The target is an ATP-binding protein from Prolixibacteraceae, possibly a single domain of it. The site is a mostly helical surface where hydrophobic side chains lie among lysines and glutamates, and the binder is an antibody Fv.

Target sequence: MNKNPEILAIKSDKQELKKVEQFLSRIFDENELPQKCFNKVLLCISEAVINSIEHGNKNDSRKKVDIEINCMKGNISIAVHDEGEGFDYTQVDDPTLRNNIKKEAGRGIHIIKSLCNHVEFRNEGKSVNINIDLQ

Starting design: VH: QVQLVQSGAEVKKPGASVKVSCKASGYTFAYHFIHWVRQAPGQGLEWVGWILPRAGLTFYAQKFRGRVTMTRDTSISTAYMELSRLRSDDTAVYYCARPFLQGSGGSLDYWGRGTLVTVSS VL: QAVLTQPPSVSGAPGQRVTISCTGSSSNMGDDSEVHWYQQLPGTAPKLLIYGDNERHSGVPDRFSGSKSGTSASLAITGLQAEDEADYYCQSAGNIPITWVFGGGTQLTVL

Folding the sequences together gives this model.
């Protein structure tokens, strides 16, 4: 990373998503990022955070979600880390369980992939890295 | 075909609350913002706020903070706007609208027909 | 609350060209903001007309066009027709990045 990333830690609770919105809003203001991109980035980061809360940490309020944001020239990089067991649809899963998981997480991942320029899952699904071009 | 179907007209007294509904169909409700916009008789459009249904995340125009609450029920693809401590100048048509998400910006490409809320003594 | 400035009314004869201006500030209509335009016929909800400064929404005739320069935007209507008689609103981001603001509206009369 070329700079120190901005970091936010939240509890595994959807009520904490307001803190994520406030965090992203401050970063957009401080770095003079293009306002027309804000809703796209907010939707993408929200889906990643929800996946970490629900599918990574299994809504365990004792676990945290860490969000790192780094601004580069014309690009925003977002990393979301959870404390879960990891989640990978391509690993050995019970087929009956995969069907239900695919419906919810698949839609969230599809949204992220359709809005983002690059999505990378790391650490056996405990982390997701997202890059978005900001024009 | 994207549709936003709103609840019927309401007549309320000053000090009461009103809750307007907006049922979405023809798209995946959870993944699109819903905006609320009002229009007093003979007046222009006024933005009230938005909700992101999947996240439950809301943002309200400063004028309405403390009086407006936006909620949703994703199981029935319905957004709600509740306005409390009503005054006569809250008389307006209240619209829900969905933005164009796959492009740039926040243009509102689908609108409900509106819900007339009349506040009179 | 900040409002984008539009003329209250404009008029034109059938077949003529009219323009509707929309003026804001650098905070709500700068280089990073986009302007959208809506048509509202009497008794109906607004209808998206132009988005992203100059892109026509599906089904909008090519006699409608939009432009933006600096903190000003313009909607132009050529070949004016009786059914164009309506209220027109511009819209952009508000002074806070995640808020929306509308212009005051312009009543177009076809003479």
């Amino acid at each position: 990373m070329n700079k120190n990333p901005e970091i936010l830690a939240i509890k595994s609770d959807k009520q904490e998503l307001k803190k994520v919105e406030q965090f992203l809003s401050r970063i957009f203001d401080e770095n003079e990022l293009p306002q027309k991109c804000f809703n796209k980035v907010l939707l993408c980061i929200s889906e990643a955070v929800i996946n970490s809360i629900e599918h990574g940490n299994k809504n365990d309020s004792r676990k945290k979600v860490d969000i790192e944001i780094n601004c580069m020239k014309g690009n925003i990089s977002i990393a979301v880390h959870d404390e879960g067991e990891g989640f990978d649809y391509t690993q050995v899963d019970d087929p009956t369980l995969r069907n239900n998981i695919k419906k919810e997480a698949g839609r969230g991942i599809h949204i992220i992939k359709s809005l983002c320029n690059h999505v990378e899952f790391r650490n056996e699904g405990k982390s997701v890295n997202i890059n978005i071009d900001l024009q | 075909q994207v549709q936003l179907v709103q609840s019927g007209a309401e007549v309320k007294k000053p000090g009461a609350s009103v809750k307007v509904s907006c049922k979405a169909s023809g798209y995946t409700f959870a993944y699109h913002f819903i905006h609320w916009v009002r229009q007093a008789p003979g007046q222009g459009l006024e933005w009230v706020g938005w909700i992101l249904p999947r996240a439950g995340l809301t943002f309200y125009a400063q004028k309405f903070r403390g009086r407006v609450t936006m909620t949703r029920d994703t199981s029935i693809s319905t957004a709600y706007m509740e306005l409390s401590r009503l005054r006569s100048d809250d008389t307006a048509v209240y619209y829900c609208a969905r933005p164009f998400l796959q492009g740039s910006g926040g243009s509102l490409d689908y609108w409900g027909r509106g819900t007339l809320v009349t506040v009179s003594s | 609350q900040a409002v984008l400035t539009q003329p209250p009314s404009v008029s034109g004869a059938p077949g003529q060209r009219v323009t509707i201006s929309c003026t804001g500030s650098s905070s709500n209509m700068g280089d990073d903001s986009e302007v959208h335009w809506y048509q509202q016929l009497p008794g109906t909800a607004p209808k998206l007309l132009i988005y992203g400064d100059n892109e026509r929404h599906s089904g909008v005739p090519d006699r409608f066009s939009g432009s933006k320069s600096g903190t000003s935007a313009s909607l132009a209507i050529t070949g004016l027709q009786a059914e164009d008689e309506a209220d027109y609103y511009c819209q952009s981001a508000g002074n806070i990045p995640i808020t929306w603001v509308f212009g005051g509206g312009t009543q177009l009369t076809v003479l």

All structures and binding outcomes here are computed predictions, not measurements. Binder residues are marked HC (heavy chain) or LC (light chain) and numbered sequentially along each chain; unmarked residues belong to the target.

At the start, HC Phe33, HC Trp50 and HC Leu57 gather around the target's Leu42, while HC Leu52 and HC Leu101 cover Leu43. HC Tyr31 and HC Arg54 meet Glu47, and the light chain lies along Pro34, Gln35 and Lys36.

The first mutant is HC Phe33→His/HC Gly105→Ser. The phenylalanine, in CDR-H1, rests on Leu42, and the glycine, in CDR-H3, grazes Lys36. The pair is expected to hurt relative to the start. No reliable pose emerges; a more polar ring may suit Leu42 poorly, but the serine could also contribute.

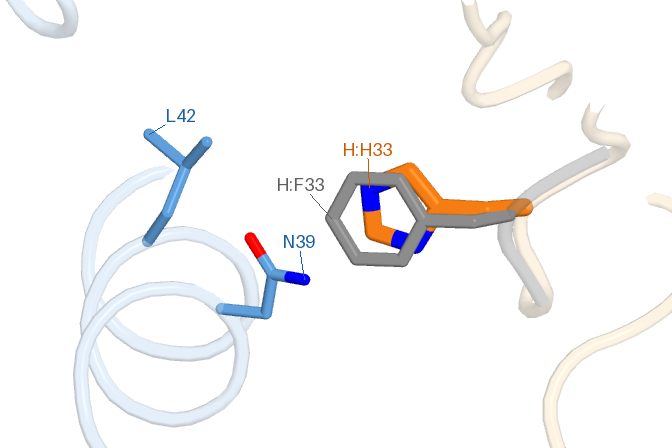
HC Phe33→His laid onto the earlier pose, with the old side chain gray, the new one orange and target Asn39 and Leu42 blue. The close-ups each come from a single predicted structure, whose polar contacts are dashed; the description keeps to bonds found in a majority of the models.

HC Ala55→Val/HC Leu57→Arg alters CDR-H2, where the alanine lightly touches Leu17 and Ile50 and the leucine lies against Lys18, Glu21 and Leu42. This mutant is also expected to hurt, and its placement is uncertain. Arginine may be unwelcome between Lys18 and Leu42, or the branched valine may crowd its neighbours.

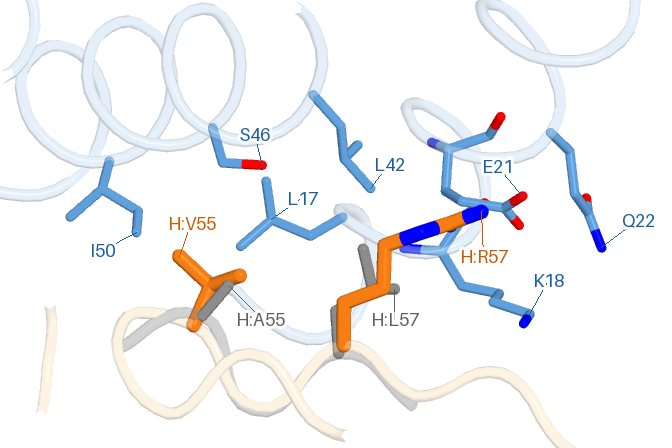
HC Ala55→Val/HC Leu57→Arg on the earlier pose, near target Leu17, Lys18, Glu21, Leu42 and Ile50.

HC Ala55→Met changes only the alanine beside Leu17 and Ile50. The substitution is expected to hurt. With no dependable pose, its contacts are unknown, but the methionine and valine mutants are both consistent with limited room here.

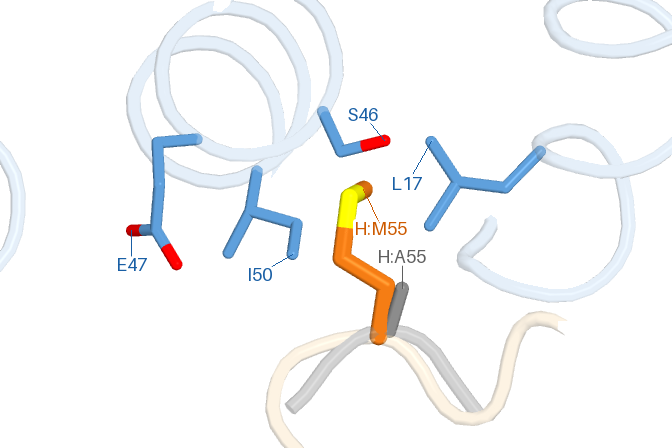
HC Ala55→Met on the earlier pose, among target Leu17, Ser46, Glu47 and Ile50.

LC Ile96→Ser replaces a CDR-L3 residue that has no lasting contact with the target. It is expected to help, and this becomes the best design so far. The serine brushes Gln35, while LC Ile98 loses its contact with Glu21. Such small shifts explain little, though a small polar group may suit this edge better than an unused hydrophobic one.

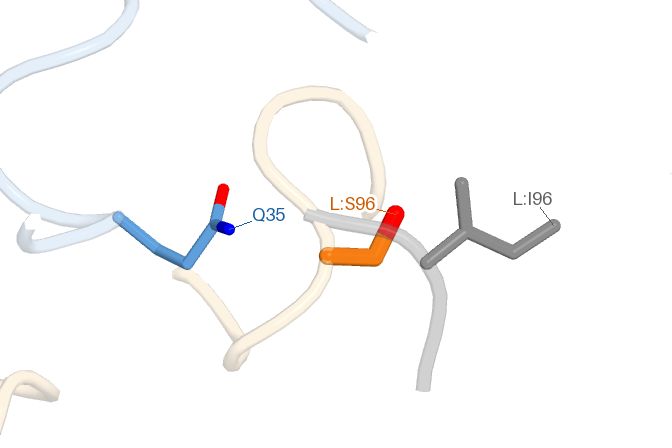
LC Ile96→Ser beside target Gln35.

Next comes LC Glu34→Lys/LC Ser96→Gly. The CDR-L1 glutamate lies against Lys36, its salt-bridge partner at the start, and the serine sits by Gln35. Together they are expected to hurt badly, and the antibody cannot be placed with confidence. Repulsion between the new lysine and Lys36 is plausible, although glycine may also loosen CDR-L3.

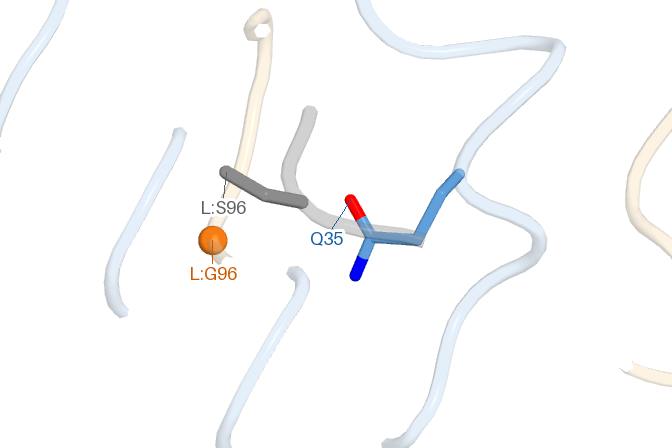
LC Ser96→Gly on the earlier pose, beside target Gln35.

In HC Arg54→Leu/HC Pro99→Leu, the outgoing CDR-H2 arginine contacts Ile50 and forms salt bridges with the target's Glu47, Glu54 and Glu104, but also sits near the positive Lys14. The CDR-H3 proline makes no consistent contact. This mutant is expected to help greatly, and both substitutions are carried forward. HC Leu54 settles against Ser46, Glu47 and Ile50, and HC Leu99 reaches Asn39. HC Tyr31 leaves Arg107 and gains a hydrogen bond to Glu47, while LC Ser33 gains one to Gln35. Exposed salt bridges often contribute little because water competes for the charges, so snug packing and relief from Lys14 may outweigh their loss. Neither leucine can be credited alone.

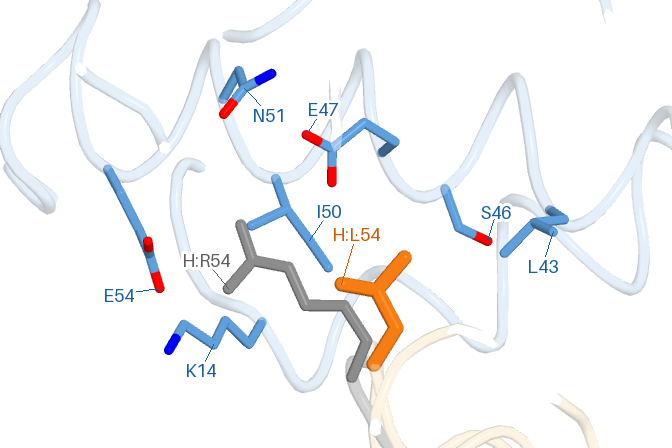
HC Arg54→Leu with target Lys14, Ser46, Glu47, Ile50 and Glu54.

HC Phe33→Ser/LC Ala93→Thr replaces the ring that now covers Asn39 and Leu42, along with a CDR-L3 alanine that skims Gln35. The combination is expected to hurt severely. Neither new residue holds a contact. HC Phe59 picks up Glu21, but HC Trp50 loses Leu42, HC Leu52 loses Leu43 and HC Leu57 loses Glu21, suggesting that the ring may support the packing around it.

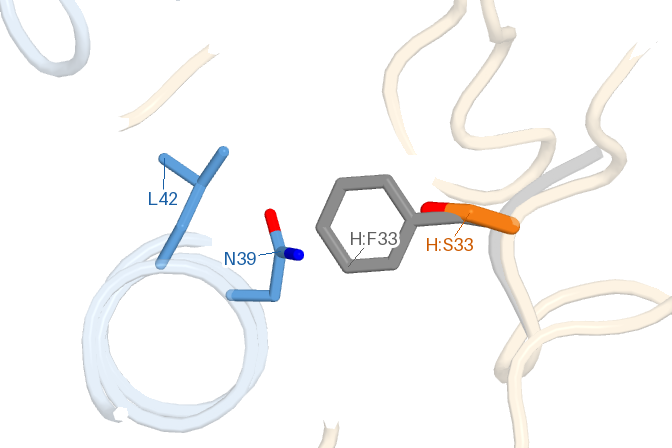
HC Phe33→Ser facing target Asn39 and Leu42.

HC Gly105→Ala/LC Ile98→Ser involves both CDR3 loops. The glycine's backbone hydrogen-bonds to Lys36 and Asn39, and the isoleucine leans on Phe38. The expected effect is about neutral, so neither is kept. The alanine retains the backbone bond to Lys36 and adds packing there, but lacks the bond to Asn39. The serine exchanges Phe38 for a hydrogen bond to Glu21. Gains and losses appear to cancel.

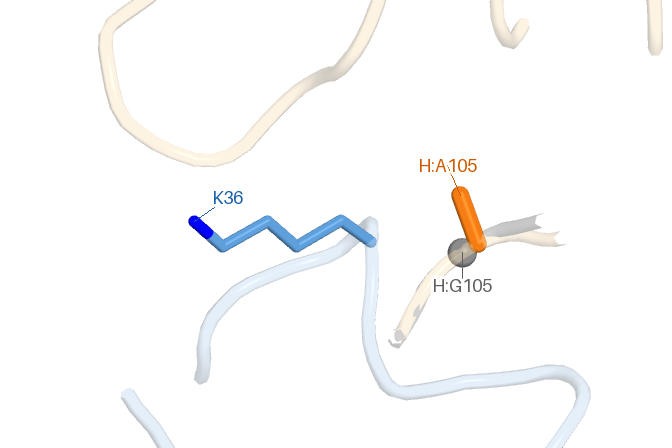
HC Gly105→Ala next to target Lys36.

HC Tyr31→Asp/LC Asp32→Arg changes charges in both CDR1 loops. The tyrosine hydrogen-bonds to Glu47 and lies over Gly108 and Ile111; the aspartate touches Pro34 and shares a backbone hydrogen bond with Lys36. These substitutions are expected to hurt. HC Asp31 still reaches Ile111 but puts a negative charge near Glu47. LC Arg32 spreads over the target's Glu32, Pro34 and Gln35, with its backbone bond moving to Gln35. Trading a hydrogen bond for repulsion is a likely cost, though the arginine's share is unknown.

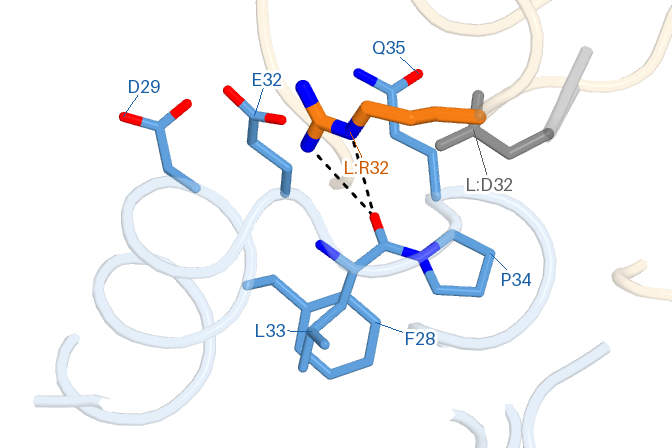
LC Asp32→Arg near target Asp29, Glu32, Pro34 and Gln35.

HC Phe33→Ile puts a branched aliphatic side chain in place of the ring on Asn39 and Leu42. On its own, it is expected to hurt a great deal. The isoleucine makes no stable contact, so hydrophobicity seems insufficient without the reach and flat face of phenylalanine.

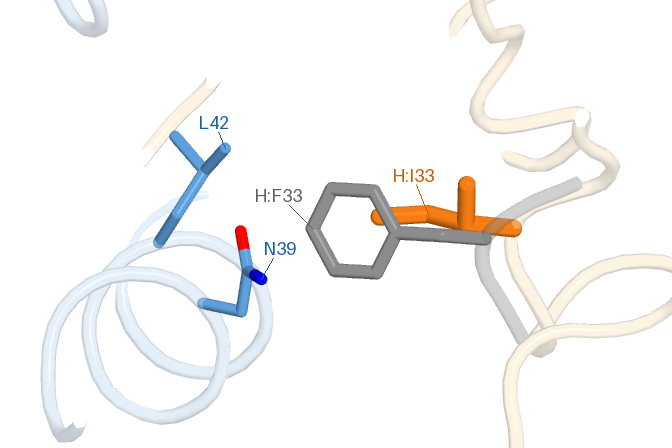
HC Phe33→Ile opposite target Asn39 and Leu42.

With HC Tyr31→Ala/LC Ser27→Asp, the tyrosine on Glu47, Gly108 and Ile111 changes alongside a CDR-L1 serine that has a backbone hydrogen bond with Gln35. The mutant is expected to hurt. The alanine keeps only Ile111, and the aspartate scarcely meets Gln35. Both mutants lacking the tyrosine lose its bond to Glu47, which suggests that the bond matters, although neither isolates it.

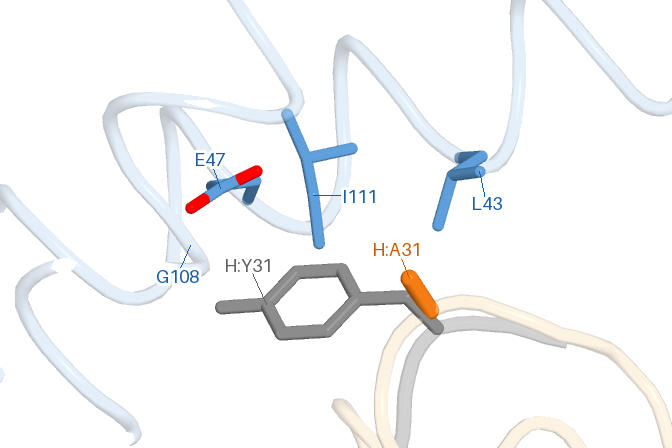
HC Tyr31→Ala with target Leu43, Glu47, Gly108 and Ile111.

LC Ala93→Thr now appears alone, at the alanine that skims Gln35. It is expected to make little difference and is not retained. The threonine hydrogen-bonds to Gln35, but LC Ser33 loses its own bond there and LC Asp32 loses its backbone bond to Lys36, apparently an even trade. This points to HC Phe33→Ser as the main cause of the earlier pair's large decline.

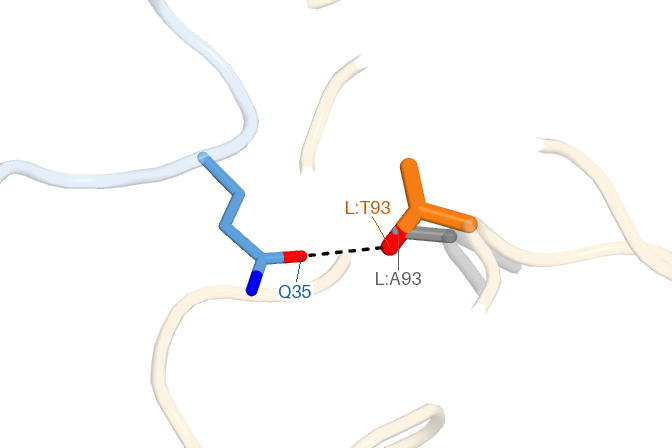
LC Ala93→Thr beside target Gln35.

HC Gly56→Asp/HC Gly106→Thr adds side chains in CDR-H2 and CDR-H3, where neither glycine regularly touches the target. The pair is expected to help and gives the new best design so far. The threonine rests against Lys36 and LC Ile98 meets Gln35, while the aspartate finds no steady partner. HC Leu99 loses Asn39, and the backbone bonds from HC Gly105 and LC Asp32 to Lys36 disappear. Packing along the lysine may be the benefit, or replacing glycines may stiffen the loops; the contacts do not settle it.

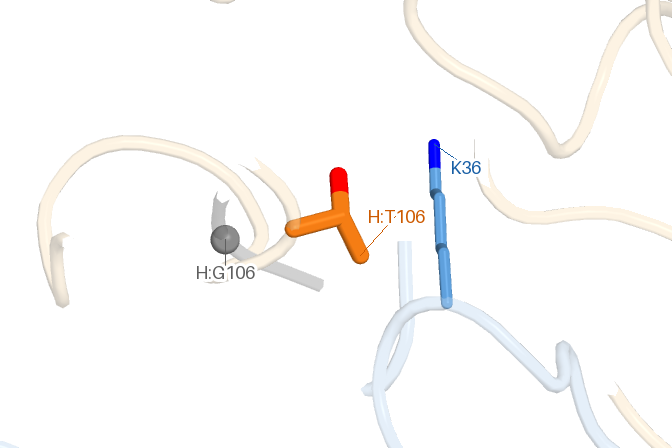
HC Gly106→Thr next to target Lys36.

HC Thr28→Trp/LC Ile98→Tyr introduces aromatics at a CDR-H1 threonine just within reach of Arg107 and at the isoleucine on Gln35. Predicted binding stays about the same, and the pair is not carried forward. The tryptophan covers Arg107 and Ile111, and the tyrosine contacts Phe38 and hydrogen-bonds to Glu21. LC Glu34 regains its salt bridge with Lys36, but HC Trp50 comes off Leu42. Gains at the rim may be offset by that central loss.

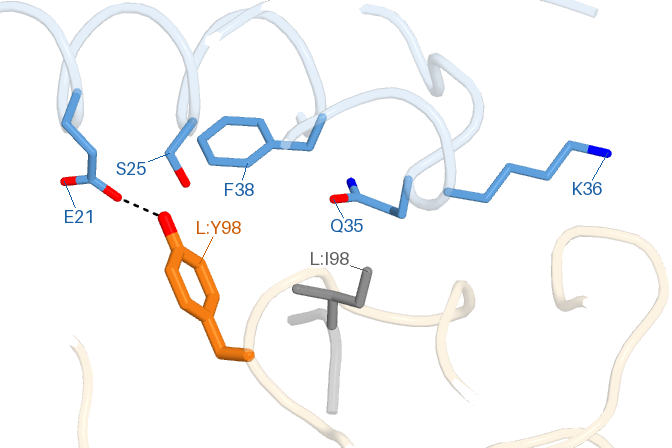
LC Ile98→Tyr among target Glu21, Ser25, Gln35, Lys36 and Phe38.

HC Phe33→Lys swaps the ring over Asn39 and Leu42 for a flexible, charged chain. It is expected to hurt sharply, and no trustworthy pose results. Burying a charge beside Leu42 is probably costly, and lysine, like histidine, serine and isoleucine, cannot supply a broad nonpolar ring.

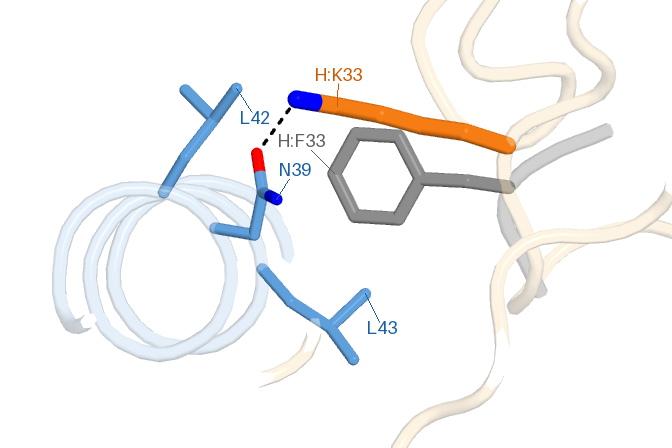
HC Phe33→Lys on the earlier pose, near target Asn39, Leu42 and Leu43.

The best design overall carries HC Arg54→Leu/HC Gly56→Asp/HC Pro99→Leu/HC Gly106→Thr/LC Ile96→Ser. Together these are expected to help greatly relative to the start, and the modelled interface is confident.

Final sequence: VH: QVQLVQSGAEVKKPGASVKVSCKASGYTFAYHFIHWVRQAPGQGLEWVGWILPLADLTFYAQKFRGRVTMTRDTSISTAYMELSRLRSDDTAVYYCARLFLQGSGTSLDYWGRGTLVTVSS VL: QAVLTQPPSVSGAPGQRVTISCTGSSSNMGDDSEVHWYQQLPGTAPKLLIYGDNERHSGVPDRFSGSKSGTSASLAITGLQAEDEADYYCQSAGNSPITWVFGGGTQLTVL

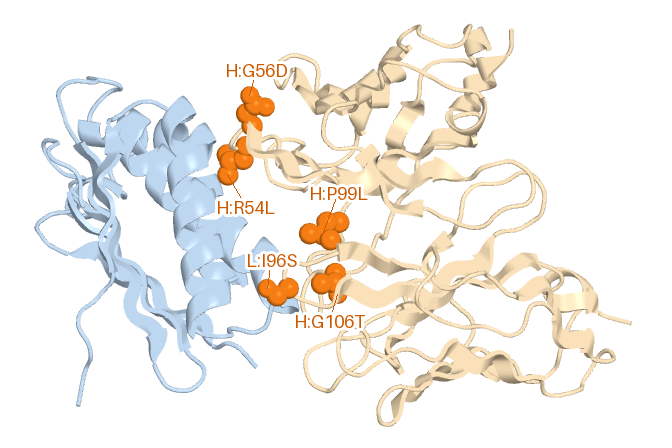
The whole final complex, with the target pale blue, the binder pale orange and side chains that differ from the start as orange spheres.

The predictions favor a binder that covers the target's Leu42 and Leu43 with hydrophobic side chains. HC Phe33 is the clearest requirement, flanked by HC Trp50, HC Leu52, HC Leu57 and HC Leu101. Near Glu47 and Ile50 they favor a hydrogen-bonding tyrosine at HC 31, a small residue at HC 55, and leucine at HC 54, tested only together with leucine at HC 99.

At the polar edge, modest side chains fit well. In the final model, LC Ser96 hydrogen-bonds to Asp29 and touches Gln35, HC Thr106 (introduced with HC Asp56) lies against Lys36, and CDR-H3 makes backbone hydrogen bonds with Lys40. The predictions argue against replacing HC Phe33 or enlarging HC Ala55 and, less directly, against placing positive charge near Lys18 or Lys36 or negative charge near Glu47. Extra contacts at the rim offer little expected benefit when existing ones are lost in exchange.